# Reading an antibody interface: a Helicobacter antidote protein

The target is an addiction module antidote protein from Helicobacter, possibly a single domain of it, and the binder is an antibody Fv.

Target sequence: MVTFSDLDISRYLNTEEKRLAYLNAMLEDGDEAQIKRALRDIAKAEGKTLKSPQKSLLQALKELGFVLEAKACKNA

Starting design: VH: QVQLKESGPGLVAPSQSLSITCTVSGFSLTSYRVHWVRQPPGKGLEWLGVISTGGSAYYNSALMSRLSINRDNSKSQVFLKLNSLQTDDTAIYYCARDIYSGTFIIYYWGQGTLVTVSA VL: DIQMTQSPASLSASVGETVTITCRASENISFLLAWYQHKQGKSPQLLVYNIDNLAEGVPSRFSGSGSGTQFSLKINSLQPEDFGSYYCQHNPFNVYTFGGGTKLEIK

This is the structural model for those sequences.
Amino acid sequence: MVTFSDLDISRYLNTEEKRLAYLNAMLEDGDEAQIKRALRDIAKAEGKTLKSPQKSLLQALKELGFVLEAKACKNA
Amino acid sequence: QVQLKESGPGLVAPSQSLSITCTVSGFSLTSYRVHWVRQPPGKGLEWLGVISTGGSAYYNSALMSRLSINRDNSKSQVFLKLNSLQTDDTAIYYCARDIYSGTFIIYYWGQGTLVTVSA
Amino acid sequence: DIQMTQSPASLSASVGETVTITCRASENISFLLAWYQHKQGKSPQLLVYNIDNLAEGVPSRFSGSGSGTQFSLKINSLQPEDFGSYYCQHNPFNVYTFGGGTKLEIK
């Protein structure tokens, strides 16, 4: 089993493009805990604190200035 | 047991298209990303692209006009297509997987398949 | 795009020597830096991830270090099996970049 170093990714997230890329990667490839971690990392990078740690995913995204778009799958 | 295996054409003429299949076992393509990497003879490793668990693909910007990555989840296969081949596209082509979901670190590799682009 | 400049391009050293390979990023990449070993006829293998964490099964004579834009892989007490090529890689979320590589020849 390979272990991870738990480094502060927020220092890397110094542009909107990097924050959006990180968020999308975690939404696509992360589990629920990893997505919650990503939202905290993004908030820290922007100098913000999420108002509620139990806040829903949609509320956290809106607080950080993101919106979700749904696209239909062309082939299931 | 995690395994990846590339299957390609061996020899292809210039200007044609390359198609390589990566067949995976021991995991689902809906749970793990698959990368493509190549190494031209006598040169270094070059990252080509990745397909996410949701099916979106991201590419090396130098190749993205000629490159596409697709998959068939039910067959556990990932496909690499490279168009408008040139002789410098000769390389060993590898598919590879991240350690875990959400980690972004390549760990599992296929054996590689040599593709030669020659008249 | 981020560029990864690796040096030296090639290196000869004797068994038992210590060598250091360096990698420079065109901008701050935080901890998003891995090292791979690639021996001819074999698949690449992860050596180090997140700058300084050894992958499972990698001998302790390998070590990674660095921060920000400059990184190093050190191999203490070279062994015959260490010959081959070494690559740094910036591994952000969706677009990855390898360094140009260092060919290590044992003499």

Binder residues carry H: or L: for the heavy or light chain and are numbered sequentially along each; target residues have no prefix. All structures and binding changes here come from computer prediction, not from laboratory measurement.

In the starting design, CDR-H1 and CDR-H2 face the acidic pair Glu28 and Asp29. CDR-H3 reaches from the target's N-terminal Val2 and Phe4 to helical Ala25 and Met26. The light chain covers a largely hydrophobic patch around Leu7, Ile9 and Tyr12.

## 1. H:Y58R and H:F104R

With H:Y58R and H:F104R together, the design scores below the start. H:Tyr58 in CDR-H2 originally hydrogen-bonds to Glu28, while H:Phe104 in CDR-H3 rests on Ala25 and Met26. The variant has no reliable pose. Arginine could suit a glutamate but seems a poor match for nonpolar neighbours; the two effects cannot be separated.

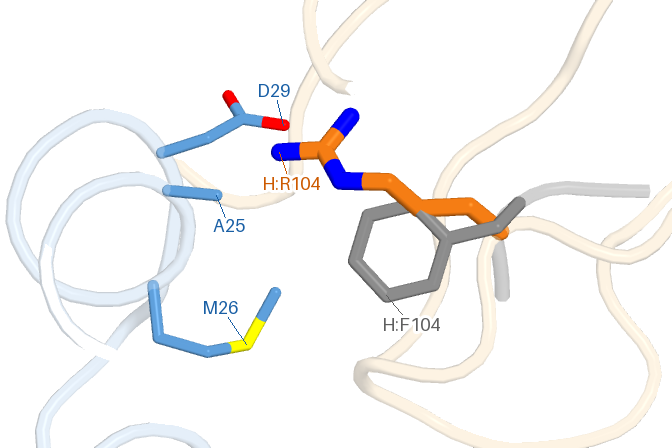
H:F104R near Ala25, Met26 and Asp29, with the old side chain gray, the new one orange and target residues blue. The close-ups each come from a single predicted structure, whose polar contacts are dashed; the text counts only contacts that most of the models share.

## 2. H:F104D and L:F31W

Combining H:F104D with L:F31W is predicted to impair binding severely, and the complex cannot be placed with confidence. Aspartate puts a charge where a ring met Ala25 and Met26. In CDR-L1, tryptophan may crowd Leu7 and Ile9, which L:Phe31 contacts. Either could be responsible.

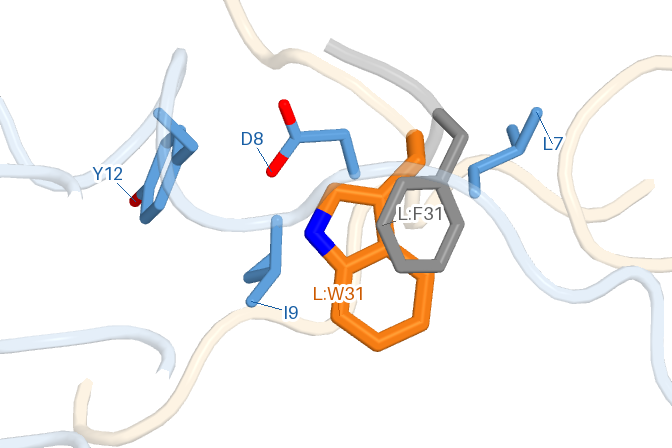
L:F31W overlaid on the earlier pose, beside Leu7, Asp8, Ile9 and Tyr12.

## 3. L:I29R

The modelled interface deteriorates with L:I29R. L:Ile29 in CDR-L1 only grazes Tyr12, and the variant's pose is uncertain, so contacts explain little. A hydrophobic residue here often supports the loop from within, a role arginine would fill poorly.

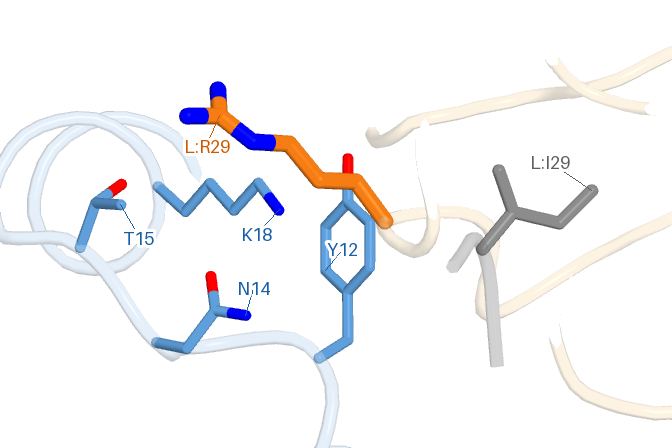
L:I29R overlaid on the earlier pose, near Tyr12, Asn14, Thr15 and Lys18.

## 4. L:E27R

L:E27R, also in CDR-L1, scores below the running best. L:Glu27 makes only glancing contact with Lys18. No dependable pose emerges, but reversing the charge may turn a weak attraction to that lysine into repulsion.

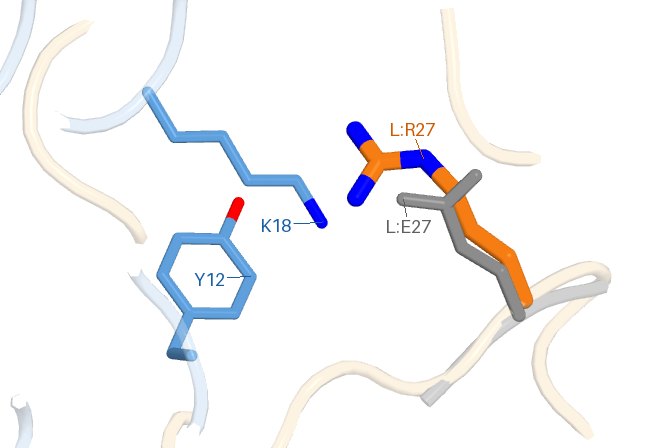
L:E27R overlaid on the earlier pose, near Tyr12 and Lys18.

## 5. L:F93L

L:F93L is predicted to diminish binding. L:Phe93 in CDR-L3 nestles among Ile9, Tyr12, Leu13, Ala21, Tyr22 and Ala25. Leucine stays hydrophobic but is smaller and branched, so it may fill this pocket less well, though its placement is unresolved.

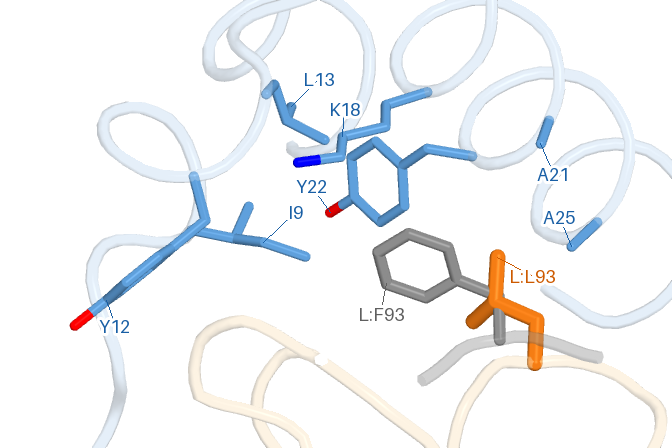
L:F93L among Ile9, Tyr12, Leu13, Lys18, Ala21, Tyr22 and Ala25.

## 6. L:F93M

With L:F93M, the design scores below the running best. Again there is no trustworthy pose. Methionine is flexible enough to adapt to many pockets, so the result suggests that this tyrosine-lined one prefers a flat, nonpolar ring.

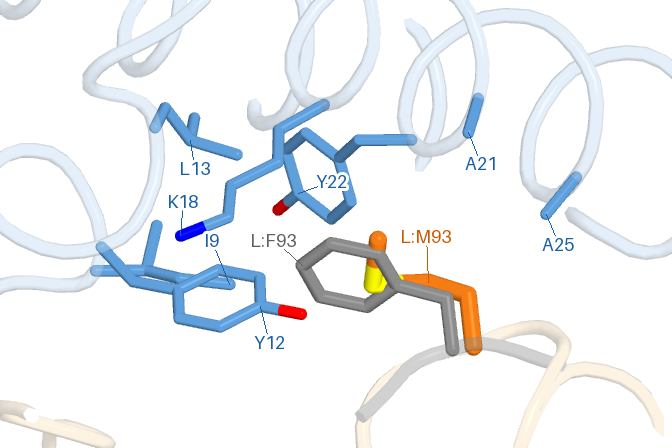
L:F93M in the pocket around Ile9, Tyr12, Tyr22 and Ala25.

## 7. H:T103A

H:T103A leaves the modelled interface about as good as before. H:Thr103 in CDR-H3 lies against Phe4, whereas alanine just brushes Leu7. H:Tyr100 gains a hydrogen bond to Tyr22 and packing with Met26 and Gln34, but H:Ile99 loses Val2 and H:Ser101 loses its bonds to Asp29 and Gln34. These exchanges seem to cancel, and the starting design remains the running best.

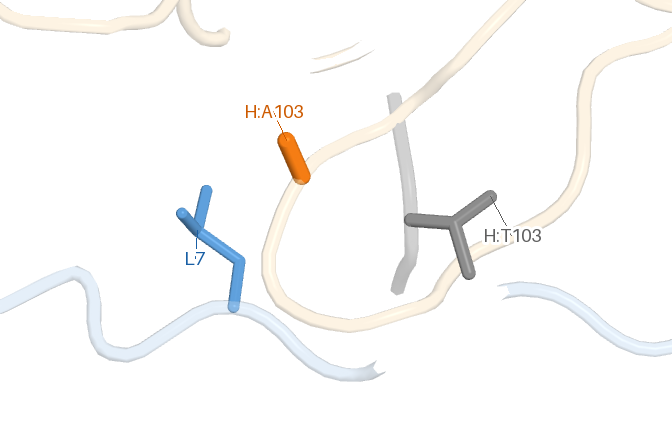
H:T103A near Leu7, with the old binder overlaid on the new pose.

## 8. L:H90E

L:H90E is predicted to impair binding. L:His90 in CDR-L3 sits against Tyr12, and the variant has no well-defined pose. Glutamate removes a ring and adds a negative charge that may be costly to bury beside the tyrosine.

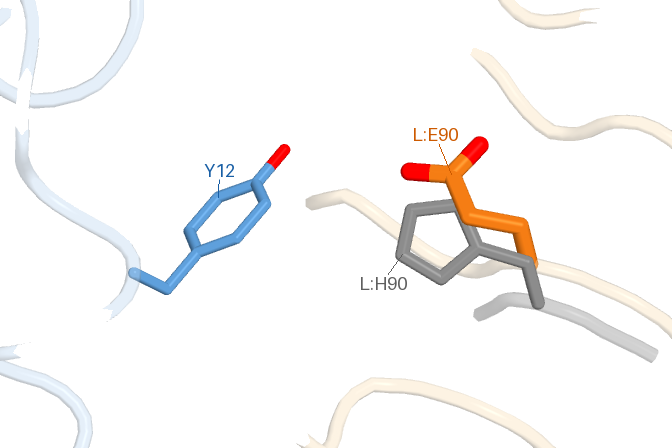
L:H90E beside Tyr12.

## 9. L:N94P

Introducing L:N94P makes the modelled interface deteriorate. L:Asn94 in CDR-L3 hardly reaches Ala21, so there is little contact to lose. Proline's restricted backbone might disturb neighbouring L:Phe93, but without a reliable pose this is conjecture.

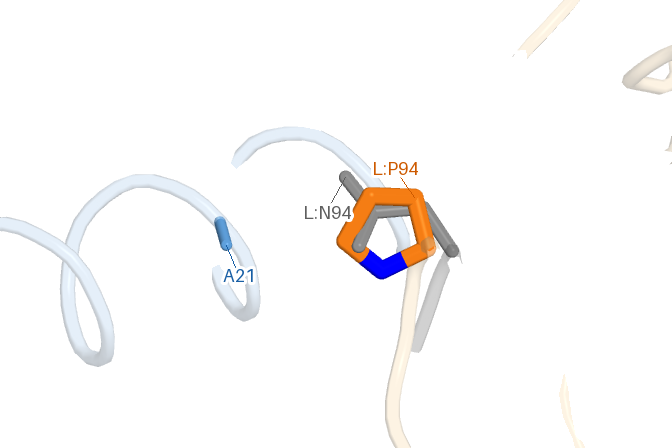
L:N94P overlaid on the earlier pose, near Ala21.

## 10. H:R33H

H:R33H scores far below the running best. H:Arg33 in CDR-H1 lies against Asp29, setting a positive charge beside a negative one. The variant's pose is uncertain, but histidine is shorter and mostly neutral, so it probably offers the aspartate neither the reach nor the charge.

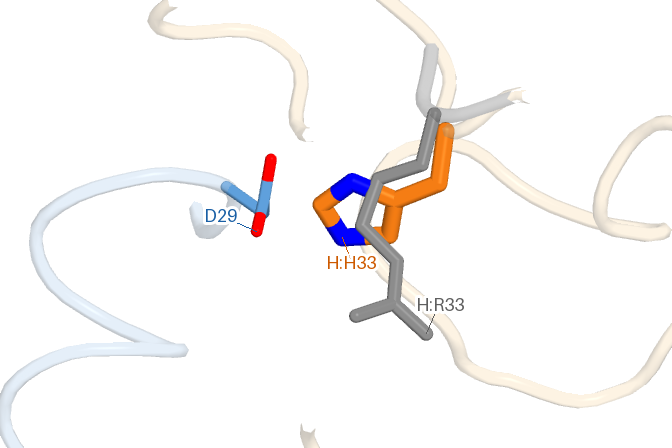
H:R33H overlaid on the earlier pose, beside Asp29.

## 11. L:S30Y

L:S30Y is predicted to boost binding. L:Ser30 in CDR-L1 contacts Tyr12; tyrosine keeps that contact, also lies along Arg11 and hydrogen-bonds to its backbone. The larger ring plausibly covers surface that serine cannot reach. Elsewhere, H:Ser56 gains a backbone hydrogen bond to Glu28, while H:Tyr58 loses its bond to that residue, H:Thr53 its packing with Asp29 and H:Tyr107 its contact with Val2. This design becomes the running best.

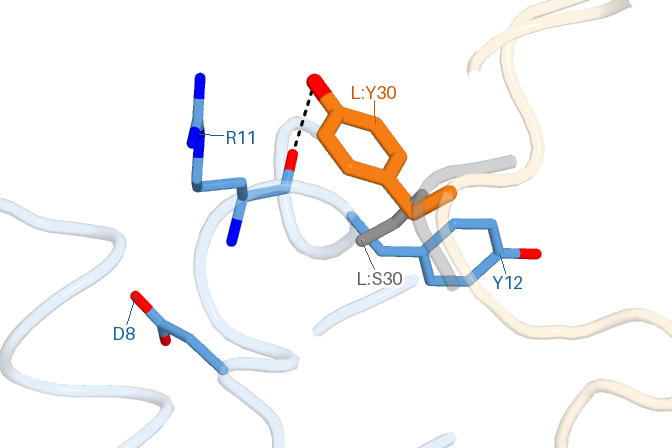
L:S30Y beside Asp8, Arg11 and Tyr12.

## 12. H:G102P

With H:G102P, the modelled interface deteriorates. In the running best, H:Gly102 in CDR-H3 only skims Met26, Asp29 and Gln34. Proline meets Leu7 instead, and H:Tyr100 picks up Phe4. The new contacts do not explain the decline, but they hint at a rearranged loop, which may need glycine's backbone freedom.

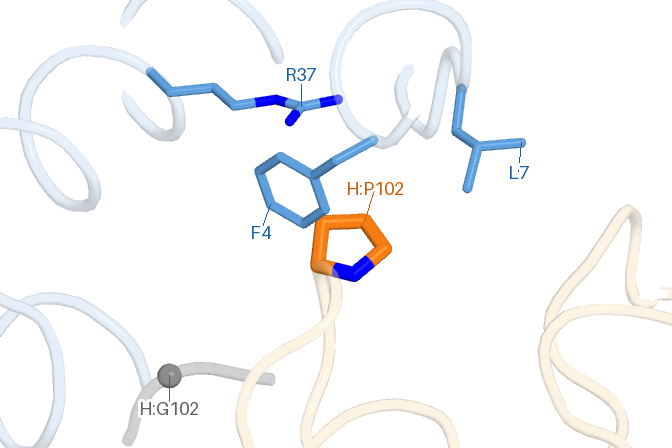
H:G102P near Phe4, Leu7 and Arg37, with the old binder overlaid on the new pose.

## 13. H:G54L and L:F31P

Together, H:G54L and L:F31P are predicted to improve binding. H:Gly54 in CDR-H2 offers Glu28 a backbone hydrogen bond, whereas leucine packs against Glu28 and Cys73. L:Phe31 contacts Phe4, Leu7 and Ile9, while the compact proline settles against Leu7 and Tyr12. H:Tyr58 regains its bond to Glu28 and also packs there, but H:Ser56 loses its backbone bond, and L:Tyr30 gives up Tyr12 and the bond to Arg11. Added nonpolar coverage or a stiffer CDR-L1 could account for the gain, and neither mutation is tested alone. Both join the running best.

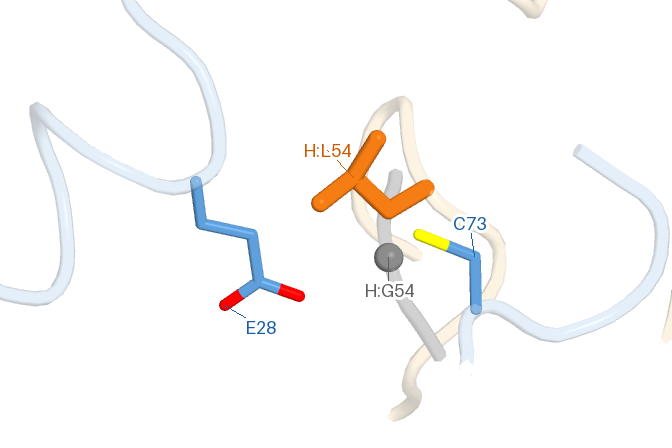
H:G54L beside Glu28 and Cys73.

## 14. L:Y49F and L:F93Q

Pairing L:Y49F with L:F93Q scores far below the running best. The framework residue L:Tyr49 rests on Phe4 and Ser5 and hydrogen-bonds to the Ser5 backbone; phenylalanine, lacking the hydroxyl, ends up at Tyr12. Position 93 leaves its hydrophobic pocket, with glutamine lying against Glu28. The whole binder shifts, perhaps because two anchors weaken at once, though their shares are unknown.

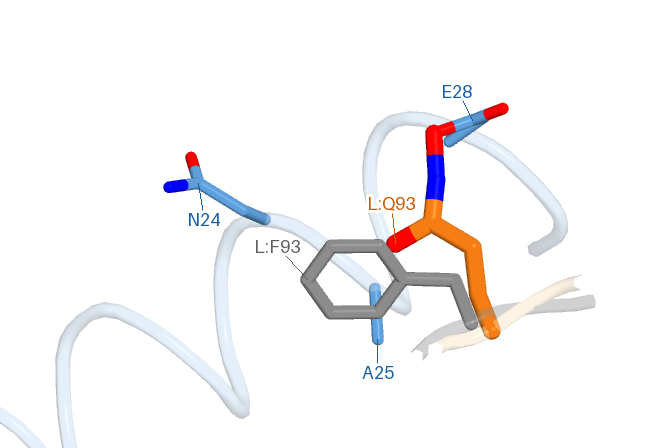
L:F93Q near Asn24, Ala25 and Glu28, with the old binder overlaid on the new pose.

## 15. L:Y96F

The modelled interface improves with L:Y96F. Neither residue at this CDR-L3 position touches the target consistently, and the only gain is a hydrogen bond from L:Glu56 to the Thr3 backbone. Direct contacts therefore do not explain the result. Removing the hydroxyl may adjust packing between the antibody's chains. The mutation is carried forward.

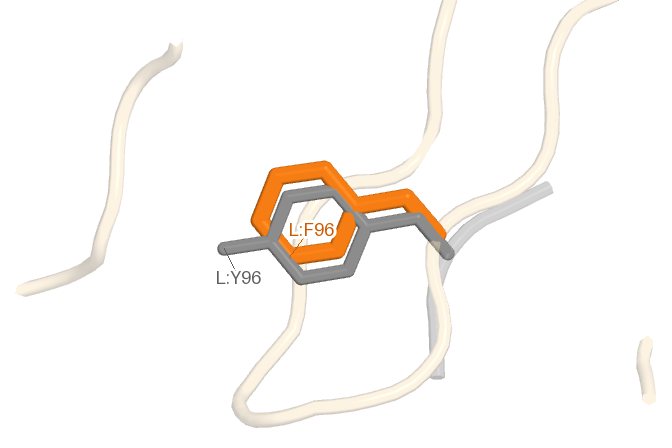
L:Y96F, with no target residue close enough to be drawn.

## 16. L:F93Y

L:F93Y is predicted to diminish binding sharply. Tyrosine retains phenylalanine's contacts with Tyr12, Tyr22 and Ala25 but loses Ala21. Elsewhere, H:Arg33 loses a salt bridge with Asp29, H:Thr53 its packing there and H:Tyr100 its hydrogen bond to Tyr22. New CDR-H3 contacts with Phe4, Ala25 and Gln34 apparently do not compensate. The pocket seems unable to take even an added hydroxyl without disturbing the wider interface.

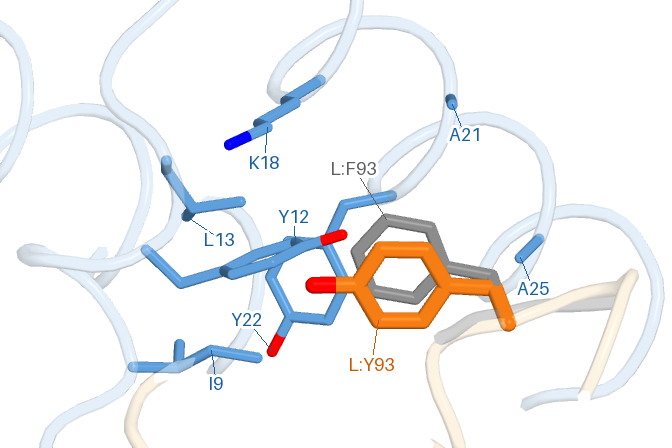
L:F93Y among Ile9, Tyr12, Leu13, Lys18, Ala21, Tyr22 and Ala25.

## The final design

Design 15 is the best overall, carrying L:S30Y, H:G54L, L:F31P and L:Y96F. It scores far above the start, and its interface is predicted with confidence.

Final design: VH: QVQLKESGPGLVAPSQSLSITCTVSGFSLTSYRVHWVRQPPGKGLEWLGVISTLGSAYYNSALMSRLSINRDNSKSQVFLKLNSLQTDDTAIYYCARDIYSGTFIIYYWGQGTLVTVSA VL: DIQMTQSPASLSASVGETVTITCRASENIYPLLAWYQHKQGKSPQLLVYNIDNLAEGVPSRFSGSGSGTQFSLKINSLQPEDFGSYYCQHNPFNVFTFGGGTKLEIK

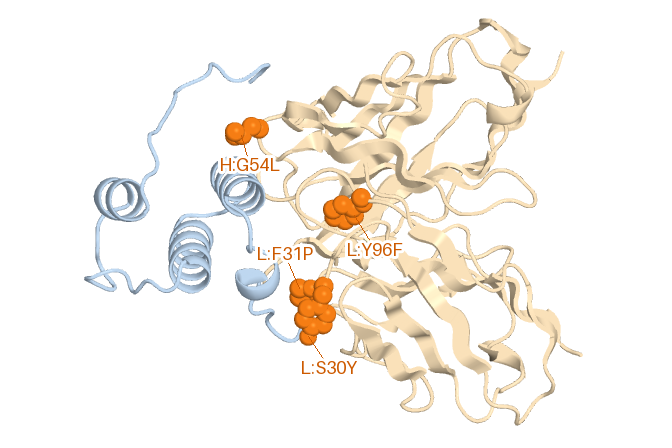
The whole final complex, with the target pale blue, the binder pale orange and side chains that differ from the start as orange spheres.

## What this target wants

The predictions favor phenylalanine at L:93, against Tyr12, Ala21, Tyr22 and Ala25; leucine, methionine and tyrosine all score below it. At the acidic pair, they favor H:Arg33 for its salt bridge to Asp29, supported by hydrogen bonds to Glu28 or Asp29 from H:Ser52, H:Thr53, H:Ser56 and H:Tyr58. Rings cover much of the remaining surface: L:Tyr30 at Arg11, L:His90 at Tyr12, L:Tyr49 at Phe4 and Ser5, and H:Tyr100 and H:Phe104 at Met26. H:Leu54 and L:Pro31 are favored as a pair, and L:Phe96 seems to help indirectly.

The predictions argue against arginine at L:27 or L:29, glutamate at L:90, and proline at L:94 or H:102. A charge at H:104 also looks unfavorable, although it appears only alongside other mutations.